The starting design is a 115-residue nanobody that sits against a mostly helical patch of its target, a DUF721 domain-containing protein from candidate bacterial phyla. Every structure here is predicted, and each outcome comes from comparing computed interfaces, not from measurement.

Target sequence: MNEPVHISLILKKVMEQVEKKLVENSITEDINWEKIVGEDLAKGSKVVGKKGKKLIVKVADTCYMFELNRMKNIIIDKVNLKSKIQISDIKIIVSLEEF

Starting nanobody: EVQLVESGGGLVQAGESLRLSCAASGSVSSLGSAGWYRQPPGKQREGVAAINSDDQTLYAESVKGRFAISKANAKNTVYLQMNSLRPEDTAVYYCKVYYSSRFYWGQGTQVTVSS

Predicted complex (target, then binder):
Amino acid sequence: MNEPVHISLILKKVMEQVEKKLVENSITEDINWEKIVGEDLAKGSKVVGKKGKKLIVKVADTCYMFELNRMKNIIIDKVNLKSKIQISDIKIIVSLEEF
Amino acid sequence: EVQLVESGGGLVQAGESLRLSCAASGSVSSLGSAGWYRQPPGKQREGVAAINSDDQTLYAESVKGRFAISKANAKNTVYLQMNSLRPEDTAVYYCKVYYSSRFYWGQGTQVTVSS
């Protein structure tokens, strides 16, 4: 005899993961990252989401992190001007595996 | 156009030191961030050390306290001082430099540390 609570908990978890992916995809589709940071920096960096007013960016290594940090205020201004989302900061995570 | 020339590699005994140099040539006015990377035999390339335009540095945990990255802006040259070398430091070492909105890579220099 199946308990209804067990099935609904599984469905709730699945819907939460789908909603998270849809939000992440919407943010990345709204931002033309290469136009903001340039072709070379975009080869080793990408927007993966937003948390509050922080844009979440993954980078391939520390050199990308250093350059994006140097440009942080310029990037924030361009995102706020050229997209529907508004941010006040950028969080950078080094993750070679995704490049 | 920028060319990077690495030098200073070679064969050394464990416990010895080497200093790698990465000189940028051409019409270079100032370098952005720079880093040293290494590819051990049969492994993926990994970051070793990096330095930014404000001279802030970051190191891989495996080399902290033994390696030091530096740069000489007047010579457009990046250095890696490698002390207390171990056999596991054996790798091809590459420099990477940011200049004029582009990253450039050196050709690599072999470092071999025998026990």

Residues are numbered sequentially along each chain, not by an antibody scheme. In CDR1, Ser33 hydrogen-bonds to target Glu67. In CDR2, Ala50, Asn52 and Leu58 gather around target Phe66. Framework Tyr37 hydrogen-bonds to target Asp61, which also forms a salt bridge with Lys96 of CDR3. Further along that loop, Tyr98, Arg102 and Phe103 cover the area around target Asp40 and Leu41.

## Variant 1

Problem: What does Asn52→Ser in CDR2 do to the starting design?

Solution: It is predicted to strengthen binding, and the variant becomes the current lead. Serine rests against target Phe66 as asparagine does, and binder Gln56 now reaches that ring too. The smaller side chain may let the loop settle closer.

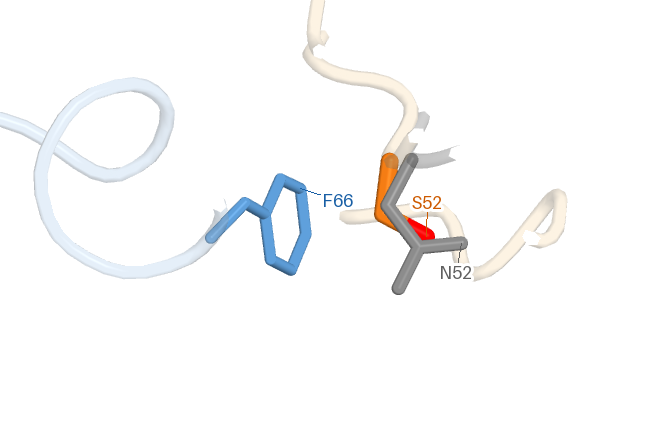
Asn52→Ser beside target Phe66, with the old side chain gray, the new one orange and target residues blue. These views use one predicted model apiece and draw its polar contacts as dashes; some don't hold up in repeat predictions, and the text doesn't count them.

## Variant 2

Problem: How does Phe103→Glu in CDR3 fare?

Solution: It scores far below the current lead. Phe103 lies against target Leu41, Cys63 and Tyr64 and makes a backbone hydrogen bond to target Asp40. The variant cannot be placed reliably, perhaps because that largely nonpolar patch loses its aromatic cover.

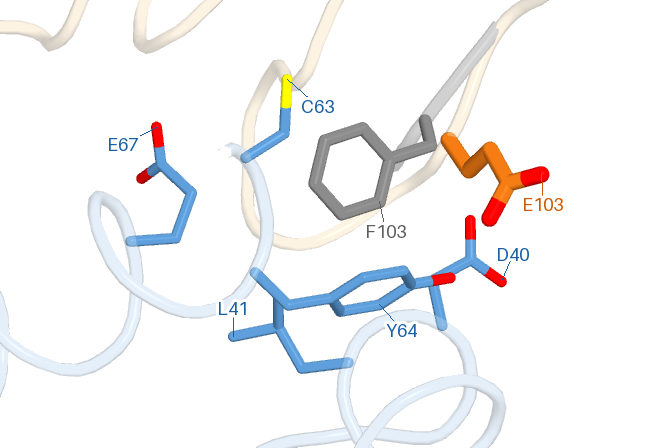
Phe103→Glu laid onto the earlier pose, with target Asp40, Leu41, Cys63 and Tyr64.

## Variant 3

Problem: What follows from Ala50→Asp in CDR2?

Solution: Computed binding goes down sharply. The alanine methyl fits against target Thr62 and Phe66, where a larger, charged group would probably be crowded and stripped of water. No dependable complex emerges.

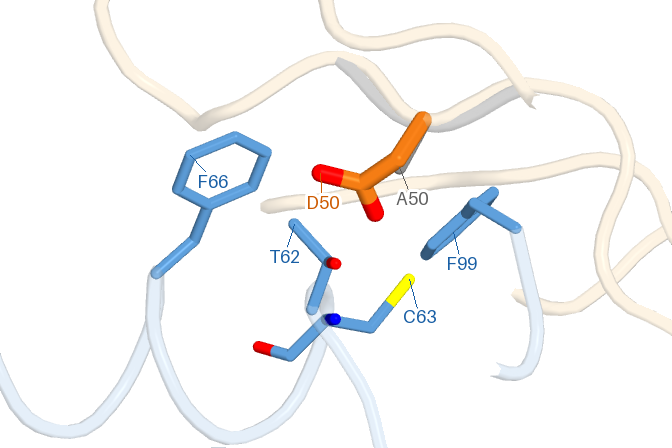
Ala50→Asp laid onto the earlier pose, with target Thr62, Cys63 and Phe66.

## Variant 4

Problem: What is the effect of Tyr98→Phe in CDR3?

Solution: Predicted affinity is about the same, and the change is not kept. Either ring contacts target Leu41 and Glu67, suggesting that the hydroxyl adds little here.

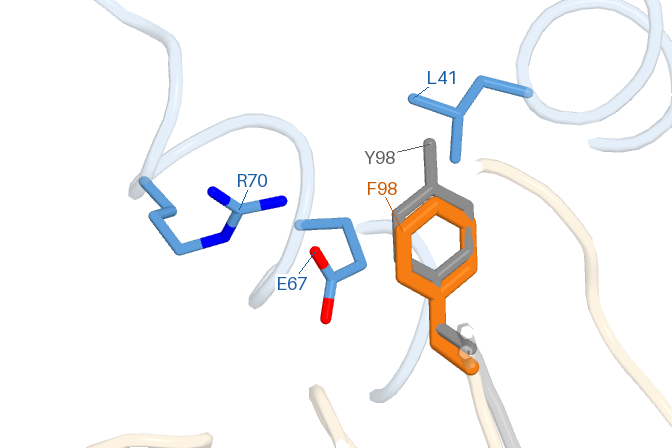
Tyr98→Phe with target Leu41, Glu67 and Arg70.

## Variant 5

Problem: How does Gly32→Arg in CDR1 compare with the current lead?

Solution: It is a much poorer predicted binder. Gly32 only grazes target Glu67. Arginine could in principle pair with that acid, but the variant has no trustworthy placement. The loop may need glycine's small size or flexibility.

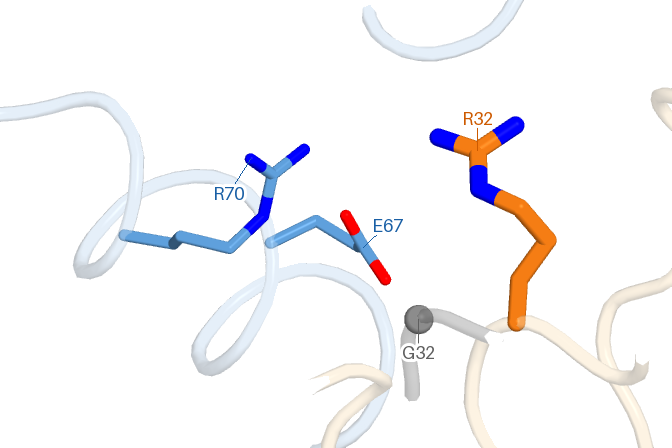
Gly32→Arg with target Glu67 and Arg70.

## Variant 6

Problem: What happens with Leu58→Asp in CDR2?

Solution: Computed binding goes up, making this the current lead. Leucine leans on target Thr62 and Phe66. Aspartate gives up the ring contact but stays against the threonine and hydrogen-bonds to it, which plausibly outweighs the lost packing.

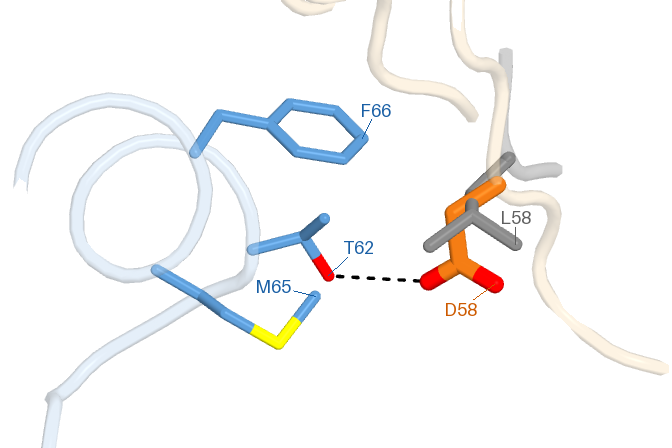
Leu58→Asp with target Thr62, Met65 and Phe66.

## Variant 7

Problem: What do Ser52→Lys + Asp58→Glu, both in CDR2, do together?

Solution: Predicted affinity is far lower, and the binding geometry becomes uncertain. Both side chains grow longer, so lysine may crowd target Phe66 and glutamate may overshoot the hydrogen bond to target Thr62. This variant cannot separate the two effects.

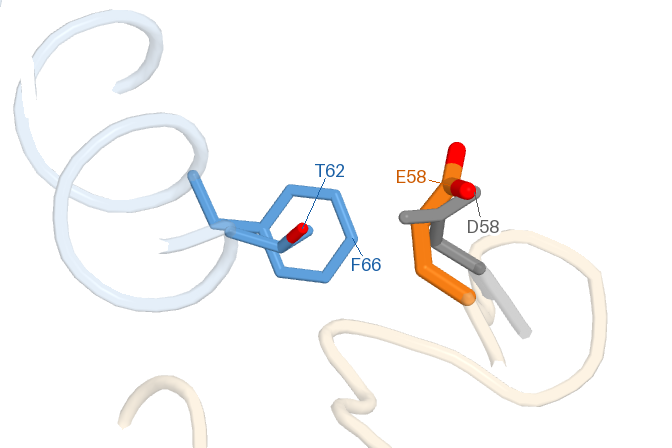
Asp58→Glu with target Thr62 and Phe66.

## Variant 8

Problem: Where does Ser33→Ala in CDR1 leave the design?

Solution: It scores above the current lead and replaces it. Serine's side-chain hydrogen bonds to target Glu67 and the backbone of target Cys63 disappear. Alanine keeps the backbone hydrogen bond to Glu67 and still nestles among target Cys63, Phe66 and Glu67. Burying the hydroxyl may cost more than its bonds repay.

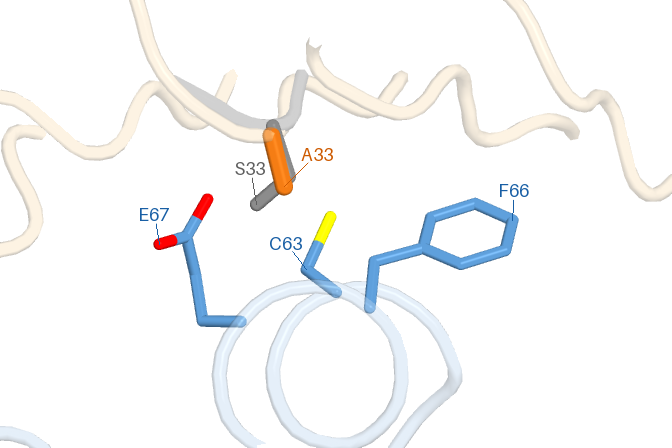
Ser33→Ala with target Cys63, Phe66 and Glu67.

## Variant 9

Problem: What does Ser52→Lys do alone?

Solution: It is predicted to weaken binding greatly. Serine sits against target Phe66, whereas lysine yields no credible arrangement. This fits a preference for a small residue here and could account for variant 7, leaving the effect of binder Glu58 unknown.

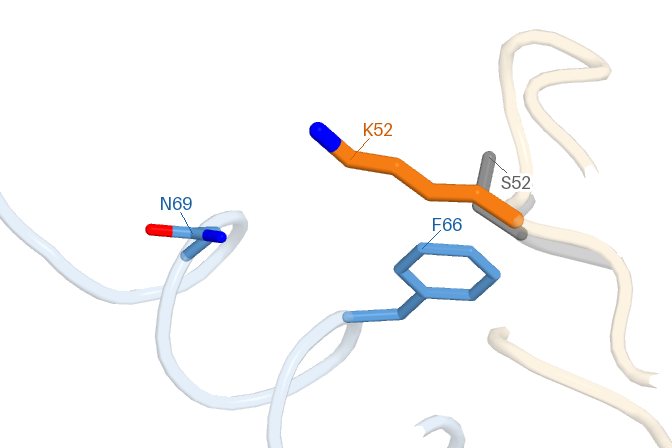
Ser52→Lys with target Phe66 and Asn69.

## Variant 10

Problem: How does Phe103→Glu fare now that the binder carries Ala33 and Asp58?

Solution: Computed binding again drops steeply, with no reliable structure. Those changes in other loops apparently cannot make up for taking the ring away from target Leu41, Cys63 and Tyr64.

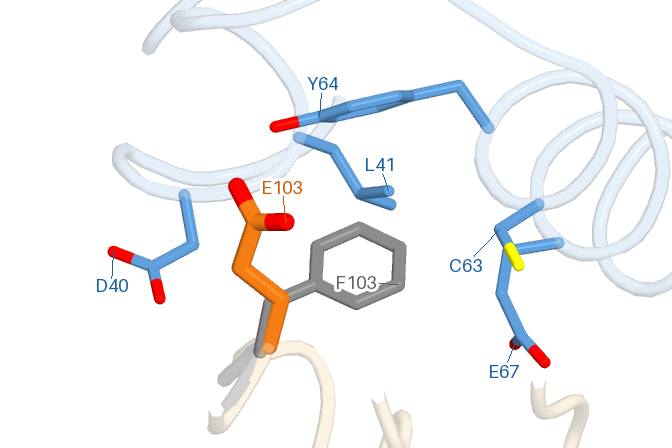
Phe103→Glu overlaid on the earlier pose, near target Asp40, Leu41, Cys63 and Tyr64.

## Variant 11

Problem: What comes of Ser52→Asn + Phe103→Pro, in CDR2 and CDR3?

Solution: The pair scores far below the current lead, and its placement is unresolved. Asparagine reverses the earlier change beside target Phe66. Proline removes the aromatic ring and may disturb the backbone hydrogen bond to target Asp40. Both could contribute.

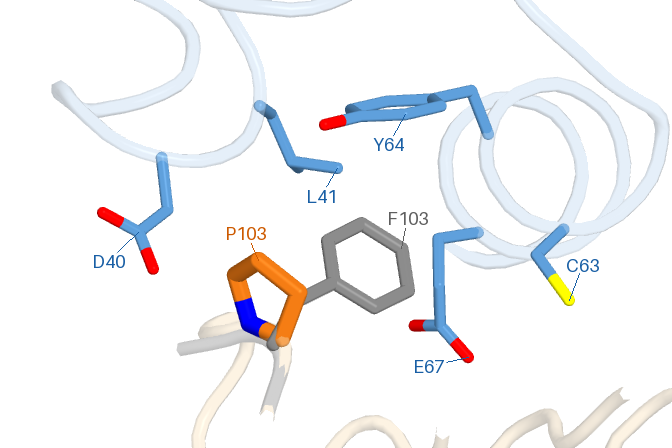
Phe103→Pro laid onto the earlier pose, with target Asp40, Leu41, Cys63 and Tyr64.

## Variant 12

Problem: How does the design respond to Ala34→Ser in CDR1?

Solution: Computed binding holds roughly steady, so alanine stays. Both residues merely brush target Cys63, and the added hydroxyl finds no evident partner on the target.

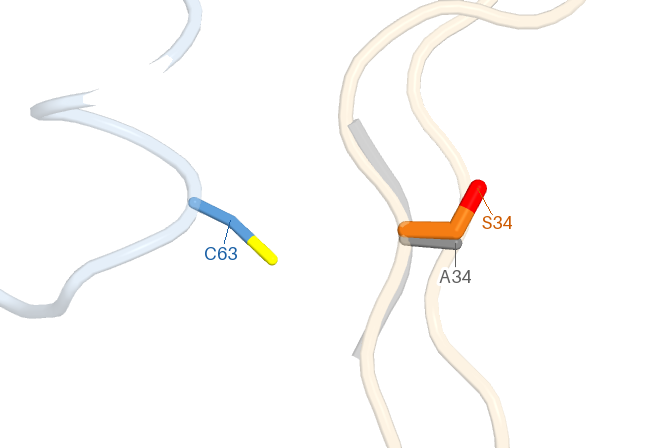
Ala34→Ser with target Cys63.

## Variant 13

Problem: What is the effect of Ala50→Gly in CDR2?

Solution: Predicted affinity is much lower. Without the methyl group, this position scarcely reaches target Thr62 and Phe66, and binder Asp58 loses its hydrogen bond to that threonine. Given the aspartate result in variant 3, alanine appears to fill a small, snug space.

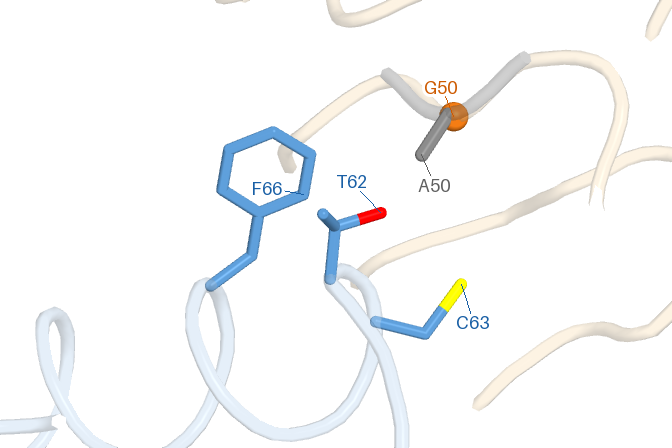
Ala50→Gly with target Thr62, Cys63 and Phe66.

## Variant 14

Problem: What happens with Ser101→Asn in CDR3?

Solution: It scores about level with the current lead and is not carried forward. Either side chain only skims target Asp40, so the swap probably has little to act on.

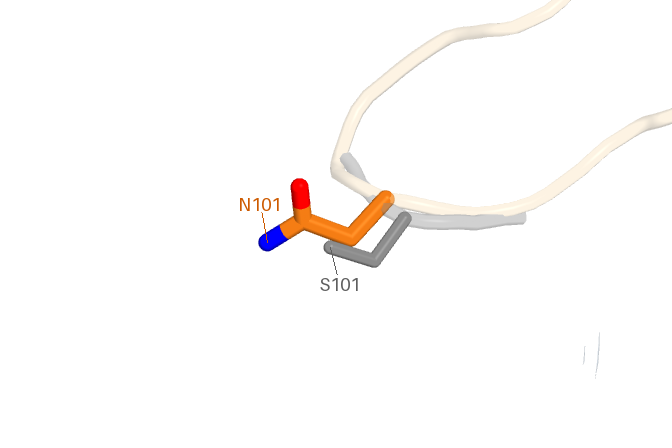
Ser101→Asn, with no target residue near enough to draw.

## Variant 15

Problem: What does Lys96→Phe in CDR3 do?

Solution: The variant is a far poorer predicted binder. Lysine forms a salt bridge with target Asp61 and lies along target Cys63. Phenylalanine gives no convincing complex, which could reflect the lost charge, the bulky ring or both.

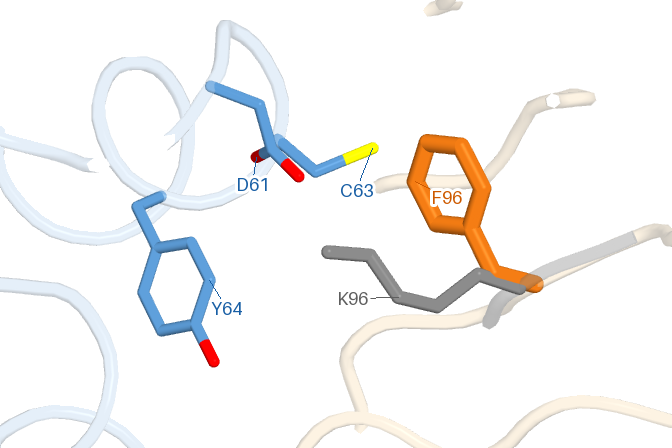
Lys96→Phe laid onto the earlier pose, with target Asp61, Cys63 and Tyr64.

## Variant 16

Problem: How does Phe103→Tyr compare with the current lead?

Solution: It is predicted to weaken binding severely, and its position on the target is uncertain. Only a hydroxyl is added, so the ring's seat against target Leu41, Cys63 and Tyr64 may lack room for a polar tip.

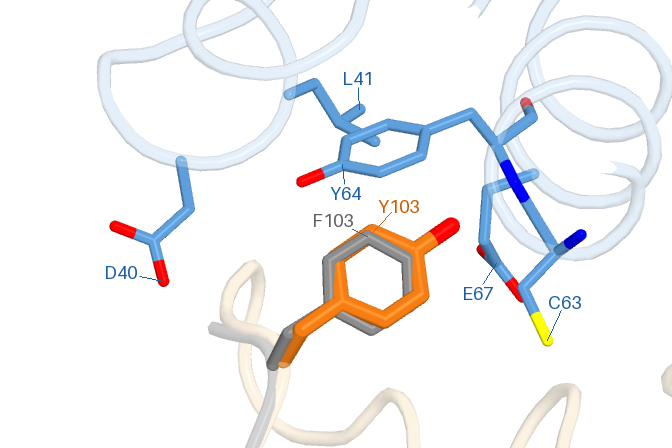
Phe103→Tyr laid onto the earlier pose, with target Leu41, Cys63 and Tyr64.

## Variant 17

Problem: What follows from Gly35→Val + Tyr98→Pro, in CDR1 and CDR3?

Solution: Predicted affinity hardly moves, and neither change is kept. Glycine has only marginal contact with target Cys63, while valine meets target Asp61. Binder position 98 trades target Leu41 and Glu67 for Cys63 and Phe66. The nanobody sits differently, so new contacts may offset lost ones.

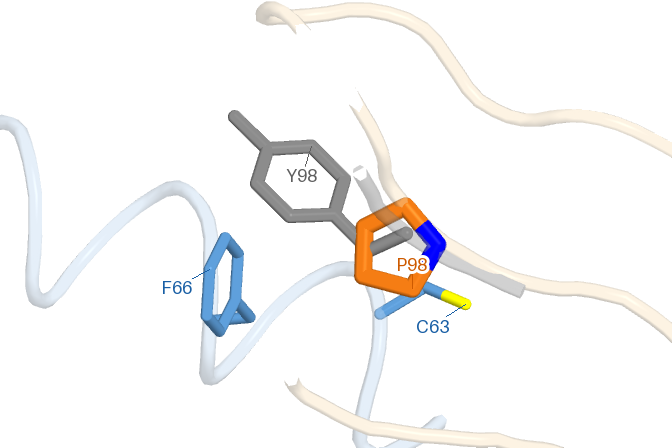
Tyr98→Pro with target Cys63 and Phe66, the old binder laid onto the new pose.

## Variant 18

Problem: What do Tyr98→Phe + Phe103→Glu do together in CDR3?

Solution: Computed binding goes up, and this variant becomes the current lead. Phe98 keeps target Leu41 and Glu67 and adds Cys63 and Tyr64, previously covered by binder Phe103. Glu103 retains the backbone hydrogen bond to target Asp40, rests against it and hydrogen-bonds to target Tyr64.

Elsewhere, binder Arg102 switches from packing against target Asp40 to a salt bridge with it, while binder Lys96 loses its bridge to target Asp61. Target Cys63 gains contact with binder Ala50 and loses it with Ala33.

Alone, Tyr98→Phe is neutral in an earlier lead and Phe103→Glu is strongly unfavorable. The likely explanation is that Phe98 takes over the nonpolar patch, freeing position 103 for a polar role.

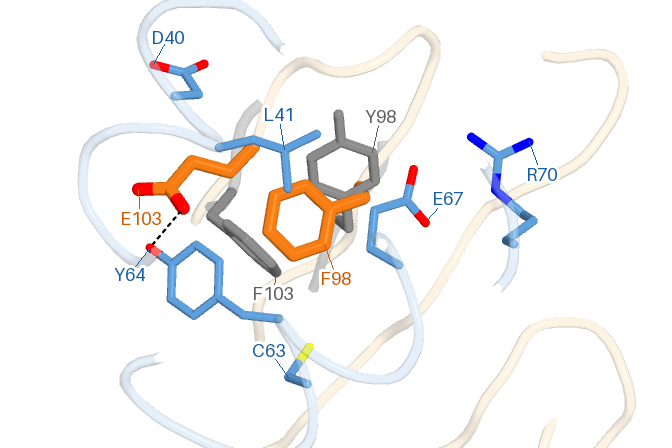
Tyr98→Phe + Phe103→Glu with target Asp40, Leu41, Cys63, Tyr64 and Glu67.

## The final design

Variant 18 is the best overall, carrying Ser33→Ala + Asn52→Ser + Leu58→Asp + Tyr98→Phe + Phe103→Glu. It scores far above the starting design, and its interface is predicted with confidence.

Final nanobody: EVQLVESGGGLVQAGESLRLSCAASGSVSSLGAAGWYRQPPGKQREGVAAISSDDQTDYAESVKGRFAISKANAKNTVYLQMNSLRPEDTAVYYCKVFYSSREYWGQGTQVTVSS

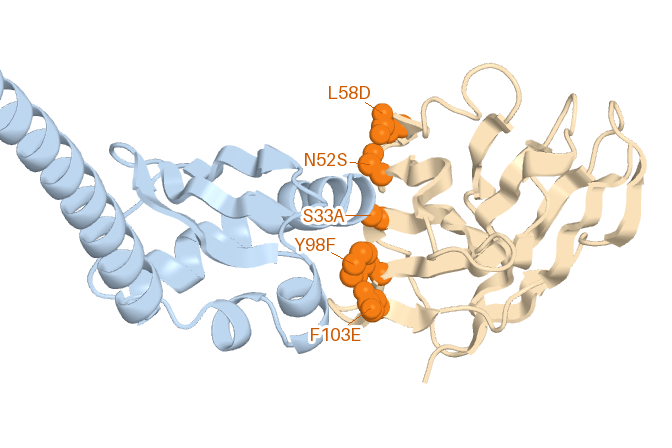
The final complex, with the target pale blue, the binder pale orange and side chains that differ from the start as orange spheres.

## What this target wants

Around target Phe66, the predictions favor small binder side chains: alanine at 33 and 50, and serine at 52. They favor polar partners nearby, with binder Asp58 bonding to target Thr62. The unchanged binder Tyr37 does the same for target Asp61.

The patch formed by target Leu41, Cys63 and Tyr64 appears to want a phenylalanine, supplied from binder position 103 or 98. The best predicted arrangement uses Phe98, with Glu103 and Arg102 engaging target Asp40.

In the binder, the predictions disfavor arginine at 32, glycine or aspartate at 50, lysine at 52, phenylalanine at 96 and tyrosine at 103. Glutamate at 103 is favored only alongside phenylalanine at 98.